Side-chain changes in a nanobody modelled against PqqD

The starting design is a 124-residue nanobody that sits with all three of its CDR loops against coenzyme PQQ synthesis protein D (PqqD) from Bacillota. Every structure here is a computed model, and every statement about binding is a prediction drawn from the modelled interface, with nothing measured.

Target sequence: MKYAIQPGVLLETVCDEHLLIATGEARGKVPYVKNLNETGAWFWQLFEKQLDLAQIEQQAIQTFHISAEQAHNALTAFFGKLQNDGYLIVPKE

Starting nanobody sequence: QVQLVESGGGLVQAGGSLKVSCAASGRSVSRLDFAWFRQAPGKEREFVSGILGEVLLLYADSVKGRFTISRDNTKNTVSLQMDSLKPEDTAVYYCAATSTLPRGYDRPSKYDYWGQGTQVTVSS

Backbone model:
Amino acid sequence: MKYAIQPGVLLETVCDEHLLIATGEARGKVPYVKNLNETGAWFWQLFEKQLDLAQIEQQAIQTFHISAEQAHNALTAFFGKLQNDGYLIVPKE
Amino acid sequence: QVQLVESGGGLVQAGGSLKVSCAASGRSVSRLDFAWFRQAPGKEREFVSGILGEVLLLYADSVKGRFTISRDNTKNTVSLQMDSLKPEDTAVYYCAATSTLPRGYDRPSKYDYWGQGTQVTVSS
């Protein structure tokens, strides 16, 4: 599954708060401003840096000392949830 | 300032079930990473289960398939459903949380906030 950020969605960090904010085209497509904790923001920021899912999985294994299966399941669930909520999209080929 | 209060401990027969809960105050549970640790008499505190971010669910091998961690943002709680309990699960269960990245999810030193613990006793 290949994801893209919903155009207009930004991560803003203010006073140790990480917020996914809808701007421009994303307004009306996402249900709310979404708070991410430090771990959630960490995953999002790697995606913003254009790491693919396999690369992000490897970073998660190294950072949290988890198995490859745990990293894969977590990323699949995290990005799937963000896609269901409208923060990520699956572009048509 | 975050405060954590565990509840739900008690005495249960082997094979039974128990749910322990961790009520957080001072901060939304959605802004924290959580873990449950346990400590039996004469042993070091050991990792049981964790919920990092929204969906990274972690379990010690000894509890996989029997324990389920969950977070309820409405009640501002984190819970651990413990099924198929065994006498070796007897311990004080501690809720722990951090607002920083827990580099090493199973290390107590990576968690800044701790509850006082709740006793779970599983009889033979």
């Amino acid at each position: 599954m290949k994801y893209a950020i919903q155009p207009g969605v930004l991560l803003e960090t203010v006073c140790d708060e990480h917020l996914l904010i809808a701007t421009g085209e994303a307004r009306g497509k996402v249900p709310y401003v979404k708070n991410l904790n430090e771990t959630g923001a960490w995953f999002w920021q790697l995606f913003e840096k254009q790491l693919d899912l396999a690369q992000i999985e490897q970073q998660a294994i190294q950072t949290f000392h988890i198995s490859a299966e745990q990293a894969h399941n977590a990323l699949t669930a995290f990005f799937g949830k963000l896609q269901n909520d409208g923060y990520l999209i699956v572009p048509k080929e | 300032q975050v405060q954590l209060v565990e509840s739900g401990g008690g005495l249960v027969q082997a094979g039974g079930s128990l749910k322990v809960s961790c009520a957080a105050s001072g901060r939304s549970v959605s802004r924290l990473d959580f873990a449950w640790f346990r400590q039996a008499p004469g042993k070091e505190r050991e990792f049981v289960s964790g919920i990092l971010g929204e969906v990274l669910l972690l379990y010690a091998d000894s509890v996989k398939g029997r324990f389920t961690i969950s977070r309820d943002n409405t009640k501002n709680t984190v819970s651990l459903q413990m099924d198929s309990l065994k006498p070796e699960d007897t311990a004080v269960y501690y809720c722990a949380a951090t607002s920083t990245l827990p580099r090493g999810y199973d290390r107590p030193s990576k968690y800044d906030y701790w509850g006082q613990g709740t006793q779970v006793t599983v009889s033979s």

Numbering runs sequentially along each chain and follows no antibody scheme. CDR1 meets a polar part of the target: the nanobody's R31 forms a salt bridge with target E17, the backbone of L32 hydrogen-bonds to target N37, and D33 hydrogen-bonds to target N37 and T39. In CDR2, E54 pairs with target K34, while L52, V55, L56 and L58 cover a largely nonpolar surface formed by target F64, I66, Q70, A74, A77 and F78. From CDR3, L101 lies against target E38, T39, W42 and F64, and P102, R103 and Y105 line the target's T63 to I66 stretch.

All changes are made in the nanobody. Each variant is compared with the parent sequence, meaning the best design up to that point.

Changing L to P at position 52 is predicted to be severely damaging. The leucine rests against target F64, and with proline the model finds no reliable placement for the nanobody. Proline shortens the side chain, removes the backbone NH and restricts the backbone, any of which could unsettle CDR2.

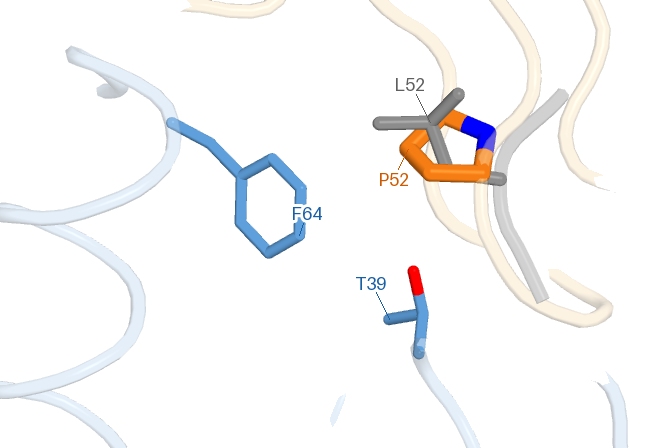
L to P at nanobody position 52 near target T39 and F64, with the old side chain gray, the new one orange and target residues blue. Here and below, any dashes link polar atoms that lie close in one sampled model; the text counts only contacts that most of the models share.

The next variant combines R to H at position 31, D to N at 33, V to P at 55 and L to G at 101, and comes out far behind in the prediction. The original residues supply the salt bridge to target E17, hydrogen bonds to N37 and T39, and nonpolar contact around F78 and W42. No dependable complex emerges, and with all three loops altered the loss cannot be assigned to one change.

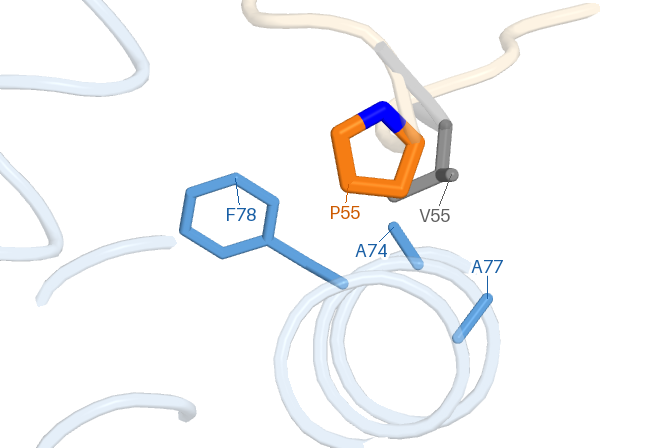
V to P at position 55, with target A74, A77 and F78.

With L to Y at position 101, predicted binding is much weaker. Leucine fits among target E38, T39, W42 and F64, whereas the tyrosine variant has no settled arrangement to inspect. The ring or its hydroxyl may be awkward in this setting, but that is a guess.

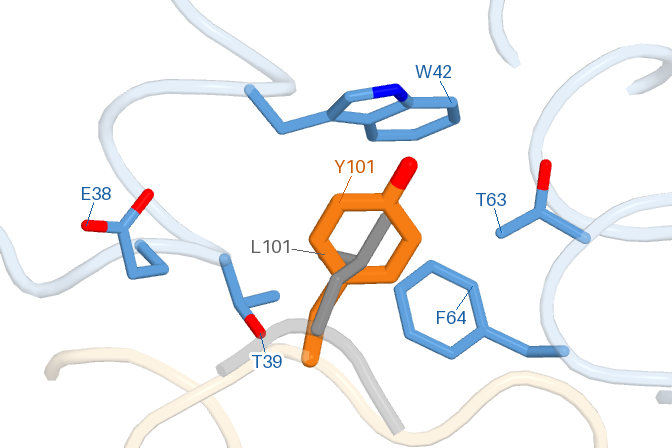
L to Y at position 101, with target E38, T39, W42, T63 and F64.

Together, D to T at position 33, L to D at 56, S to D at 99 and Y to N at 105 fall far behind in the prediction. The docking becomes uncertain. One new carboxylate replaces a leucine lying against target I66 and A74, and another replaces a serine close to target E38. Both look chemically unfavorable, although neither is tested alone, and the contacts of D33 and Y105 are disturbed as well.

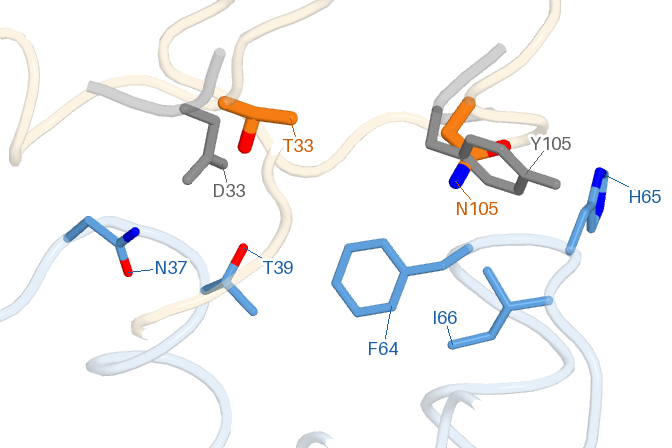
Y to N at position 105 and D to T at 33, with target N37, T39, F64, H65 and I66.

A variant carrying D to N at position 33, G to S at 53, L to K at 101 and Y to K at 105 is predicted to bind far more weakly. In the parent sequence, G53 skims target N37, T39 and G40, while L101 and Y105 cover surface that includes W42, F64 and I66. Charged lysines may suit that surface poorly, but the model gives no trustworthy complex in which to separate the effects.

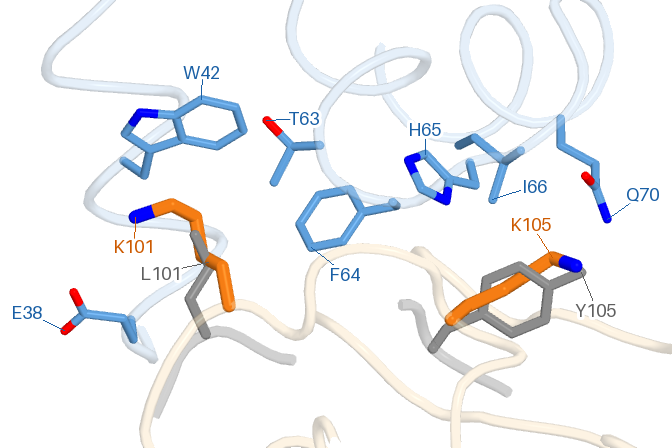
L to K at position 101 and Y to K at 105, with target E38, W42, T63, F64, H65, I66 and Q70.

R to S at position 31 is predicted to be tolerated, with essentially no difference, and the parent sequence stays. Serine gives up the salt bridge and side-chain contact with target E17 and only brushes N37. The ion pair apparently adds little, as often happens when water competes for both charges.

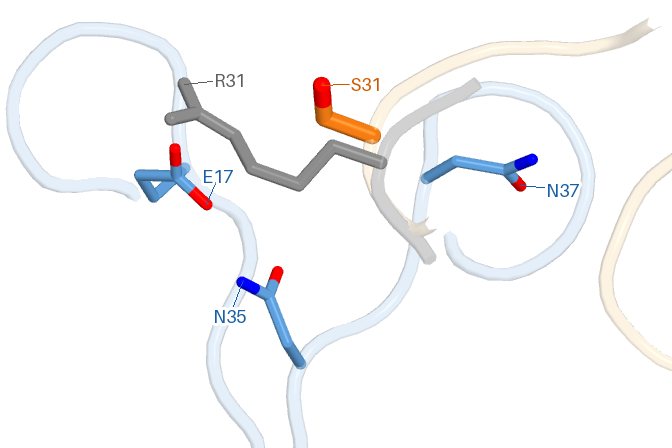
R to S at position 31, with target E17, N35 and N37.

T to K at position 100 comes out level in the prediction and is not kept. Both residues make only glancing contact with target E38. A positive charge near a glutamate can look attractive, but no salt bridge forms here.

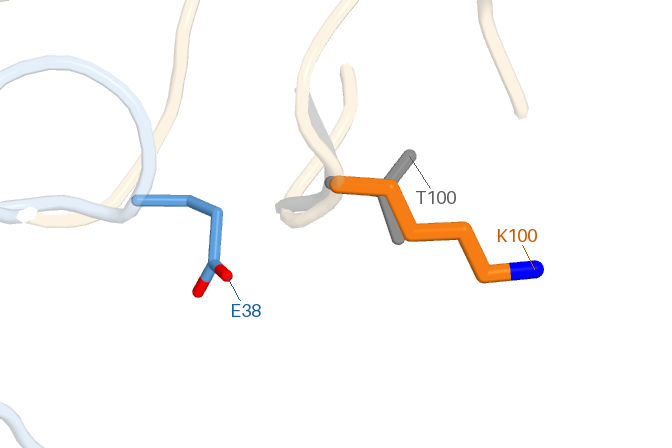
T to K at position 100, with target E38.

For L to M at position 58, predicted binding is weaker. The leucine lies against target I66 and Q70, and the methionine variant cannot be placed with confidence. A branched side chain may hold this spot better than a flexible one, though the contacts do not establish why so mild a change matters.

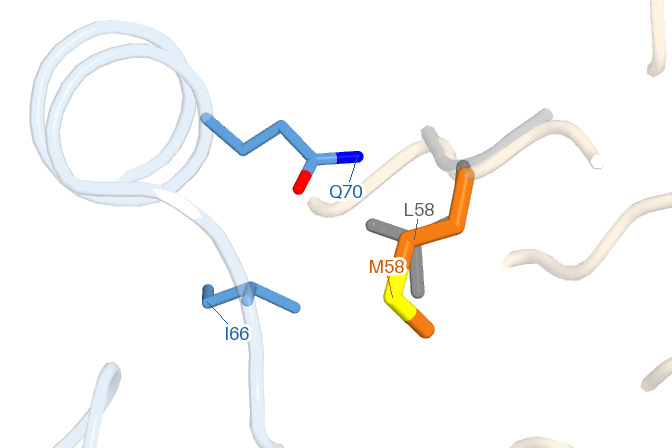
L to M at position 58, with target I66 and Q70.

L to M at position 32 leaves the prediction about unchanged, so leucine remains. This residue hydrogen-bonds to target N37 through its backbone, and methionine preserves that bond, which probably explains the tolerance.

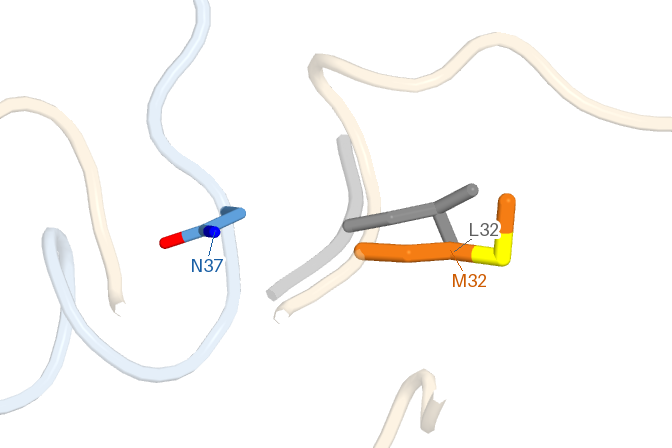
L to M at position 32, with target N37.

The combination of D to T at position 33, L to V at 52, L to F at 56 and Y to F at 105 is predicted to be heavily damaging. No convincing binding mode remains. The residues facing target F64, I66 and A74 stay hydrophobic but change shape, and the group that bonds to N37 and T39 is replaced too, so either region could be responsible.

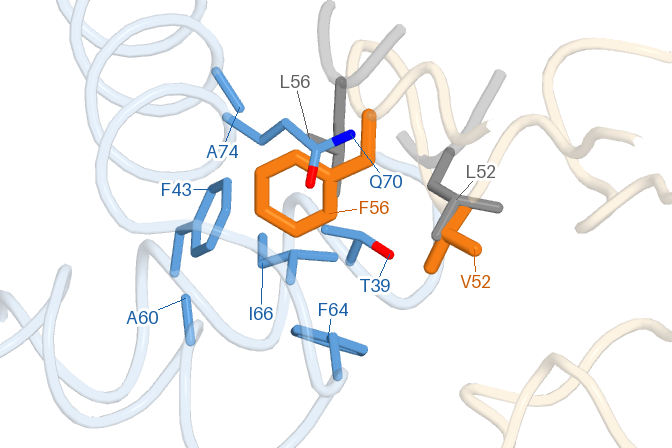
L to F at position 56 and L to V at 52, with target T39, F43, A60, F64, I66, Q70 and A74.

V to F at position 55 comes out ahead in the prediction and becomes the parent sequence. Valine contacts target A74, A77 and F78, while phenylalanine covers A77 and F78 and extends along the helix to K81. A broad ring plausibly suits a surface made of a small alanine, another aromatic and the aliphatic part of a lysine. Elsewhere, the nanobody's L56 gains target F64, while P102 loses F64 and Y105 loses H65.

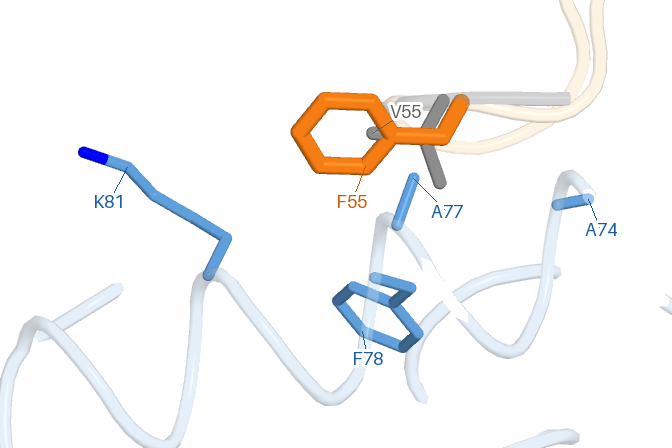
V to F at position 55, with target A74, A77, F78 and K81.

G to T at position 53 comes out behind in the prediction and is set aside. Threonine makes firmer contact with target T39 than glycine does, the nanobody's R27 picks up target D16 and E17, and L52 gains a backbone hydrogen bond to N37. However, E54 loses its salt bridge to target K34, and both L56 and L58 leave I66. The added bulk seems to shift the interface, at a net cost in this sequence.

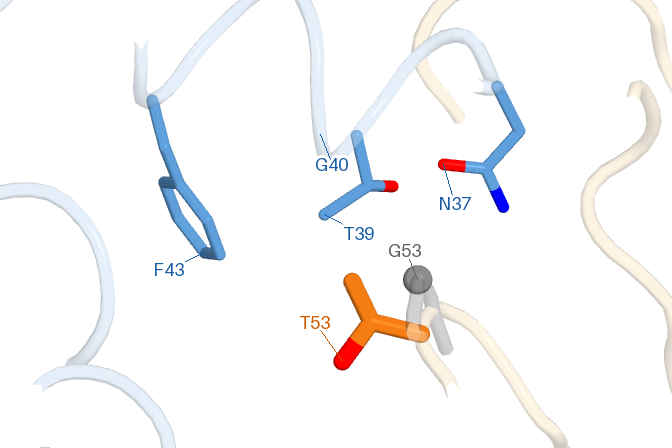
G to T at position 53, with target N37, T39, G40 and F43.

D to H at position 33 is predicted to be strongly damaging. Aspartate hydrogen-bonds to target N37 and T39, and with histidine the model fails to settle on a complex. The larger ring may not find a workable position with the loops as they stand in this parent sequence.

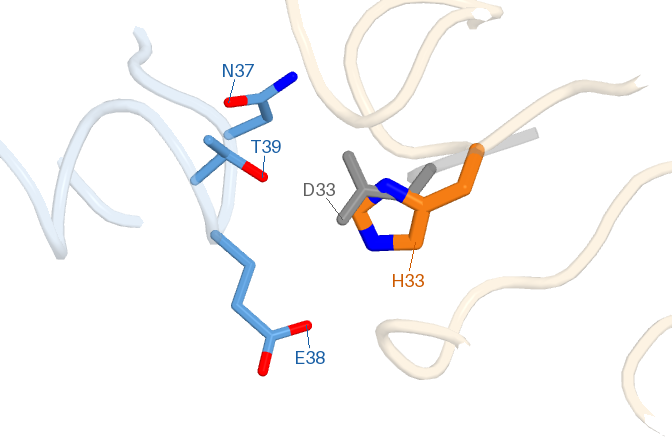
D to H at position 33, with target N37, E38 and T39.

With L to P at position 52, L to M at 56, L to S at 58 and T to Q at 100, predicted binding is far weaker. The replaced leucines cover target F64, I66, Q70 and A74, and the variant has no reliable docking. Proline at 52 was very costly by itself earlier and may be enough, which leaves the other changes unjudged.

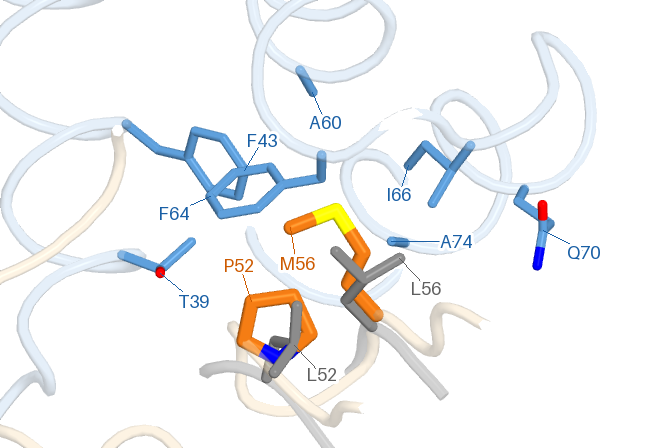
L to M at position 56 and L to P at 52, with target T39, F43, A60, F64, I66, Q70 and A74.

The set of R to T at position 31, G to T at 53, T to G at 100 and G to D at 104 is predicted to be advantageous, and the whole set enters the parent sequence. R31 by now only grazes the target, whereas T31 sits against the strand residues E17 and N35. T53 nestles against target T39 and F43, while positions 100 and 104 remain peripheral. The nanobody's S30 and L52 gain backbone hydrogen bonds to target N37, and L52 also reaches T39, although the E54 salt bridge and the contact of L58 with I66 go.

Since threonine at 53 was unfavorable alone, its companions either accommodate it or outweigh its cost. A closer fit around target N37 is a reasonable interpretation, but no single change can take the credit.

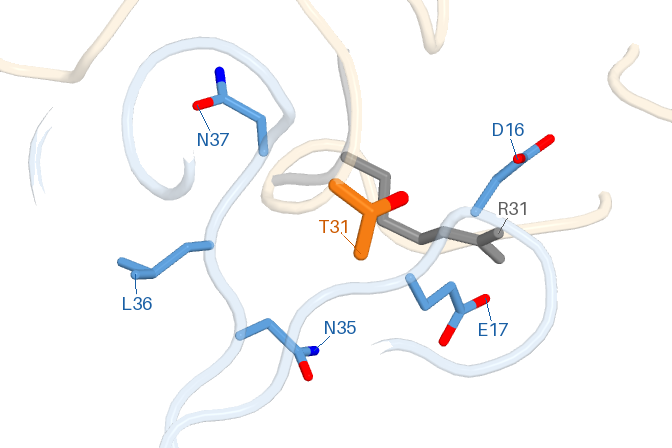
R to T at position 31, with target D16, E17, N35, L36 and N37.

F to L at position 55 puts the variant far behind in the prediction. Leucine retains target A74 and A77 but loses F78 and K81. Over in CDR1, S30 loses its backbone bond to target N37 and T31 slips off E17. Taken with the valine comparison, this suggests that the ring's reach matters beyond simple hydrophobicity.

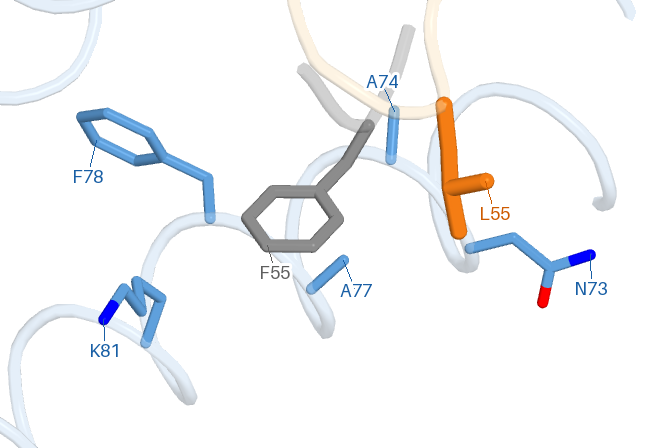
F to L at position 55, with target N73, A74, A77, F78 and K81.

L to W at position 101 is predicted to be tolerated, without a gain, so leucine stays. Tryptophan keeps target E38 and W42 but gives up T39 and F64, and the nanobody's L56 loses I66. A large aromatic can evidently be modelled here, so size alone is an unlikely explanation for the tyrosine result, though that came from a different parent sequence.

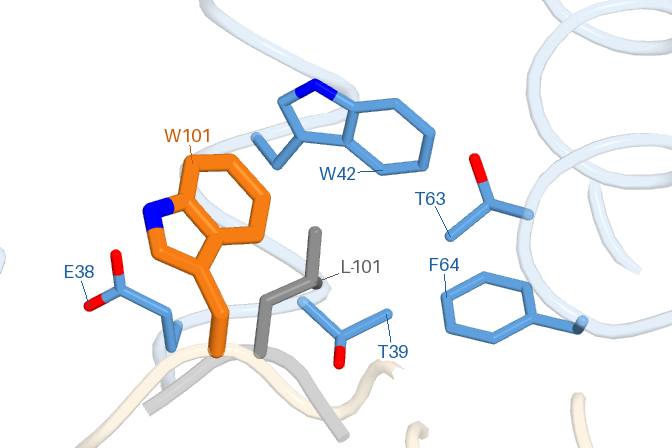
L to W at position 101, with target E38, T39, W42, T63 and F64.

With L to F at position 32, predicted binding is weaker. The residue's own backbone bond to target N37 survives, but the one from S30 is lost. A rigid ring may distort CDR1 in a way that flexible methionine did not.

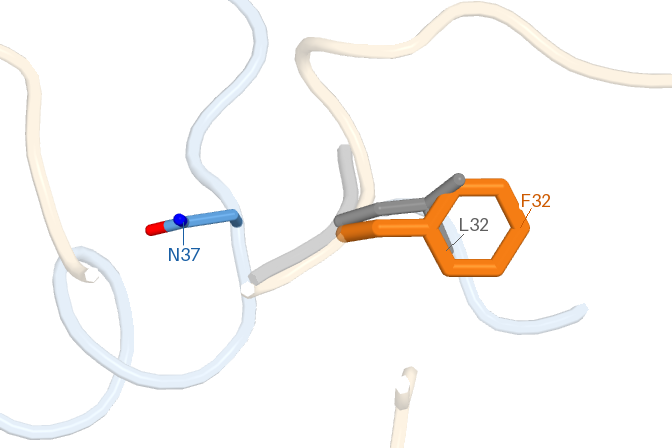
L to F at position 32, with target N37.

D to H at position 33, now made in the current parent sequence, comes out ahead in the prediction and is kept. Aspartate hydrogen-bonds to target N37 and T39. Histidine lies against N37 and E38 and hydrogen-bonds to T39, including its backbone, while also removing a negative charge beside E38. This apparently outweighs the lost contacts of the nanobody's L52 with T39, T53 with F43 and L56 with F64. The same change was very damaging before positions 31, 53, 100 and 104 were altered, so its value depends on that background.

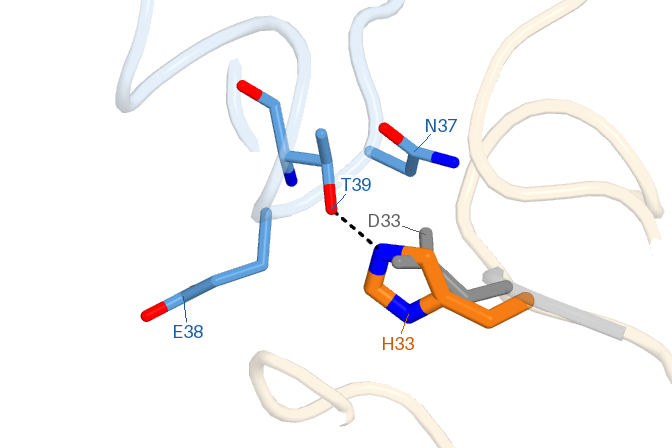
D to H at position 33, with target N37, E38 and T39.

This variant is the best of the run. It carries T31, H33, T53, F55, G100 and D104, has a confidently modelled interface, and comes out far ahead of the starting design in the prediction.

Final nanobody sequence: QVQLVESGGGLVQAGGSLKVSCAASGRSVSTLHFAWFRQAPGKEREFVSGILTEFLLLYADSVKGRFTISRDNTKNTVSLQMDSLKPEDTAVYYCAATSGLPRDYDRPSKYDYWGQGTQVTVSS

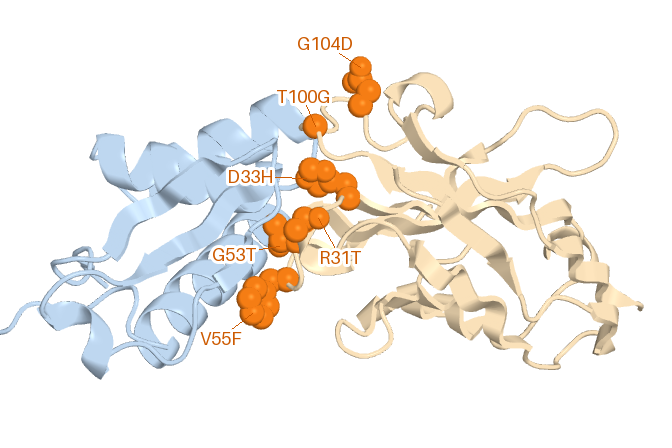
The whole final complex, with the target pale blue, the nanobody pale orange and the side chains that differ from the start as orange spheres.

The predictions favor a binder that joins a polar grip around target N37 and T39 to well-fitted nonpolar contacts on the helices. The nanobody's S30, L32 and L52 hold N37 through their backbones, with leucine or methionine acceptable at 32. Histidine is favored at 33, but only in the background that includes T31, T53, G100 and D104. In the final model, R27 and S99 also engage target D16.

On the nonpolar side, the predictions favor phenylalanine at 55, spanning target A74 to K81, and leucine at 101 against W42 and F64, where tryptophan is a tolerated alternative. They also favor keeping the CDR2 leucines, with L52 against target F64 and L56 against I66 and A74. Positive charge at 31 or 100 brings no evident benefit. The changes to avoid, in the backgrounds tried, are proline at 52, a smaller aliphatic residue at 55, methionine at 58, phenylalanine at 32 and tyrosine at 101.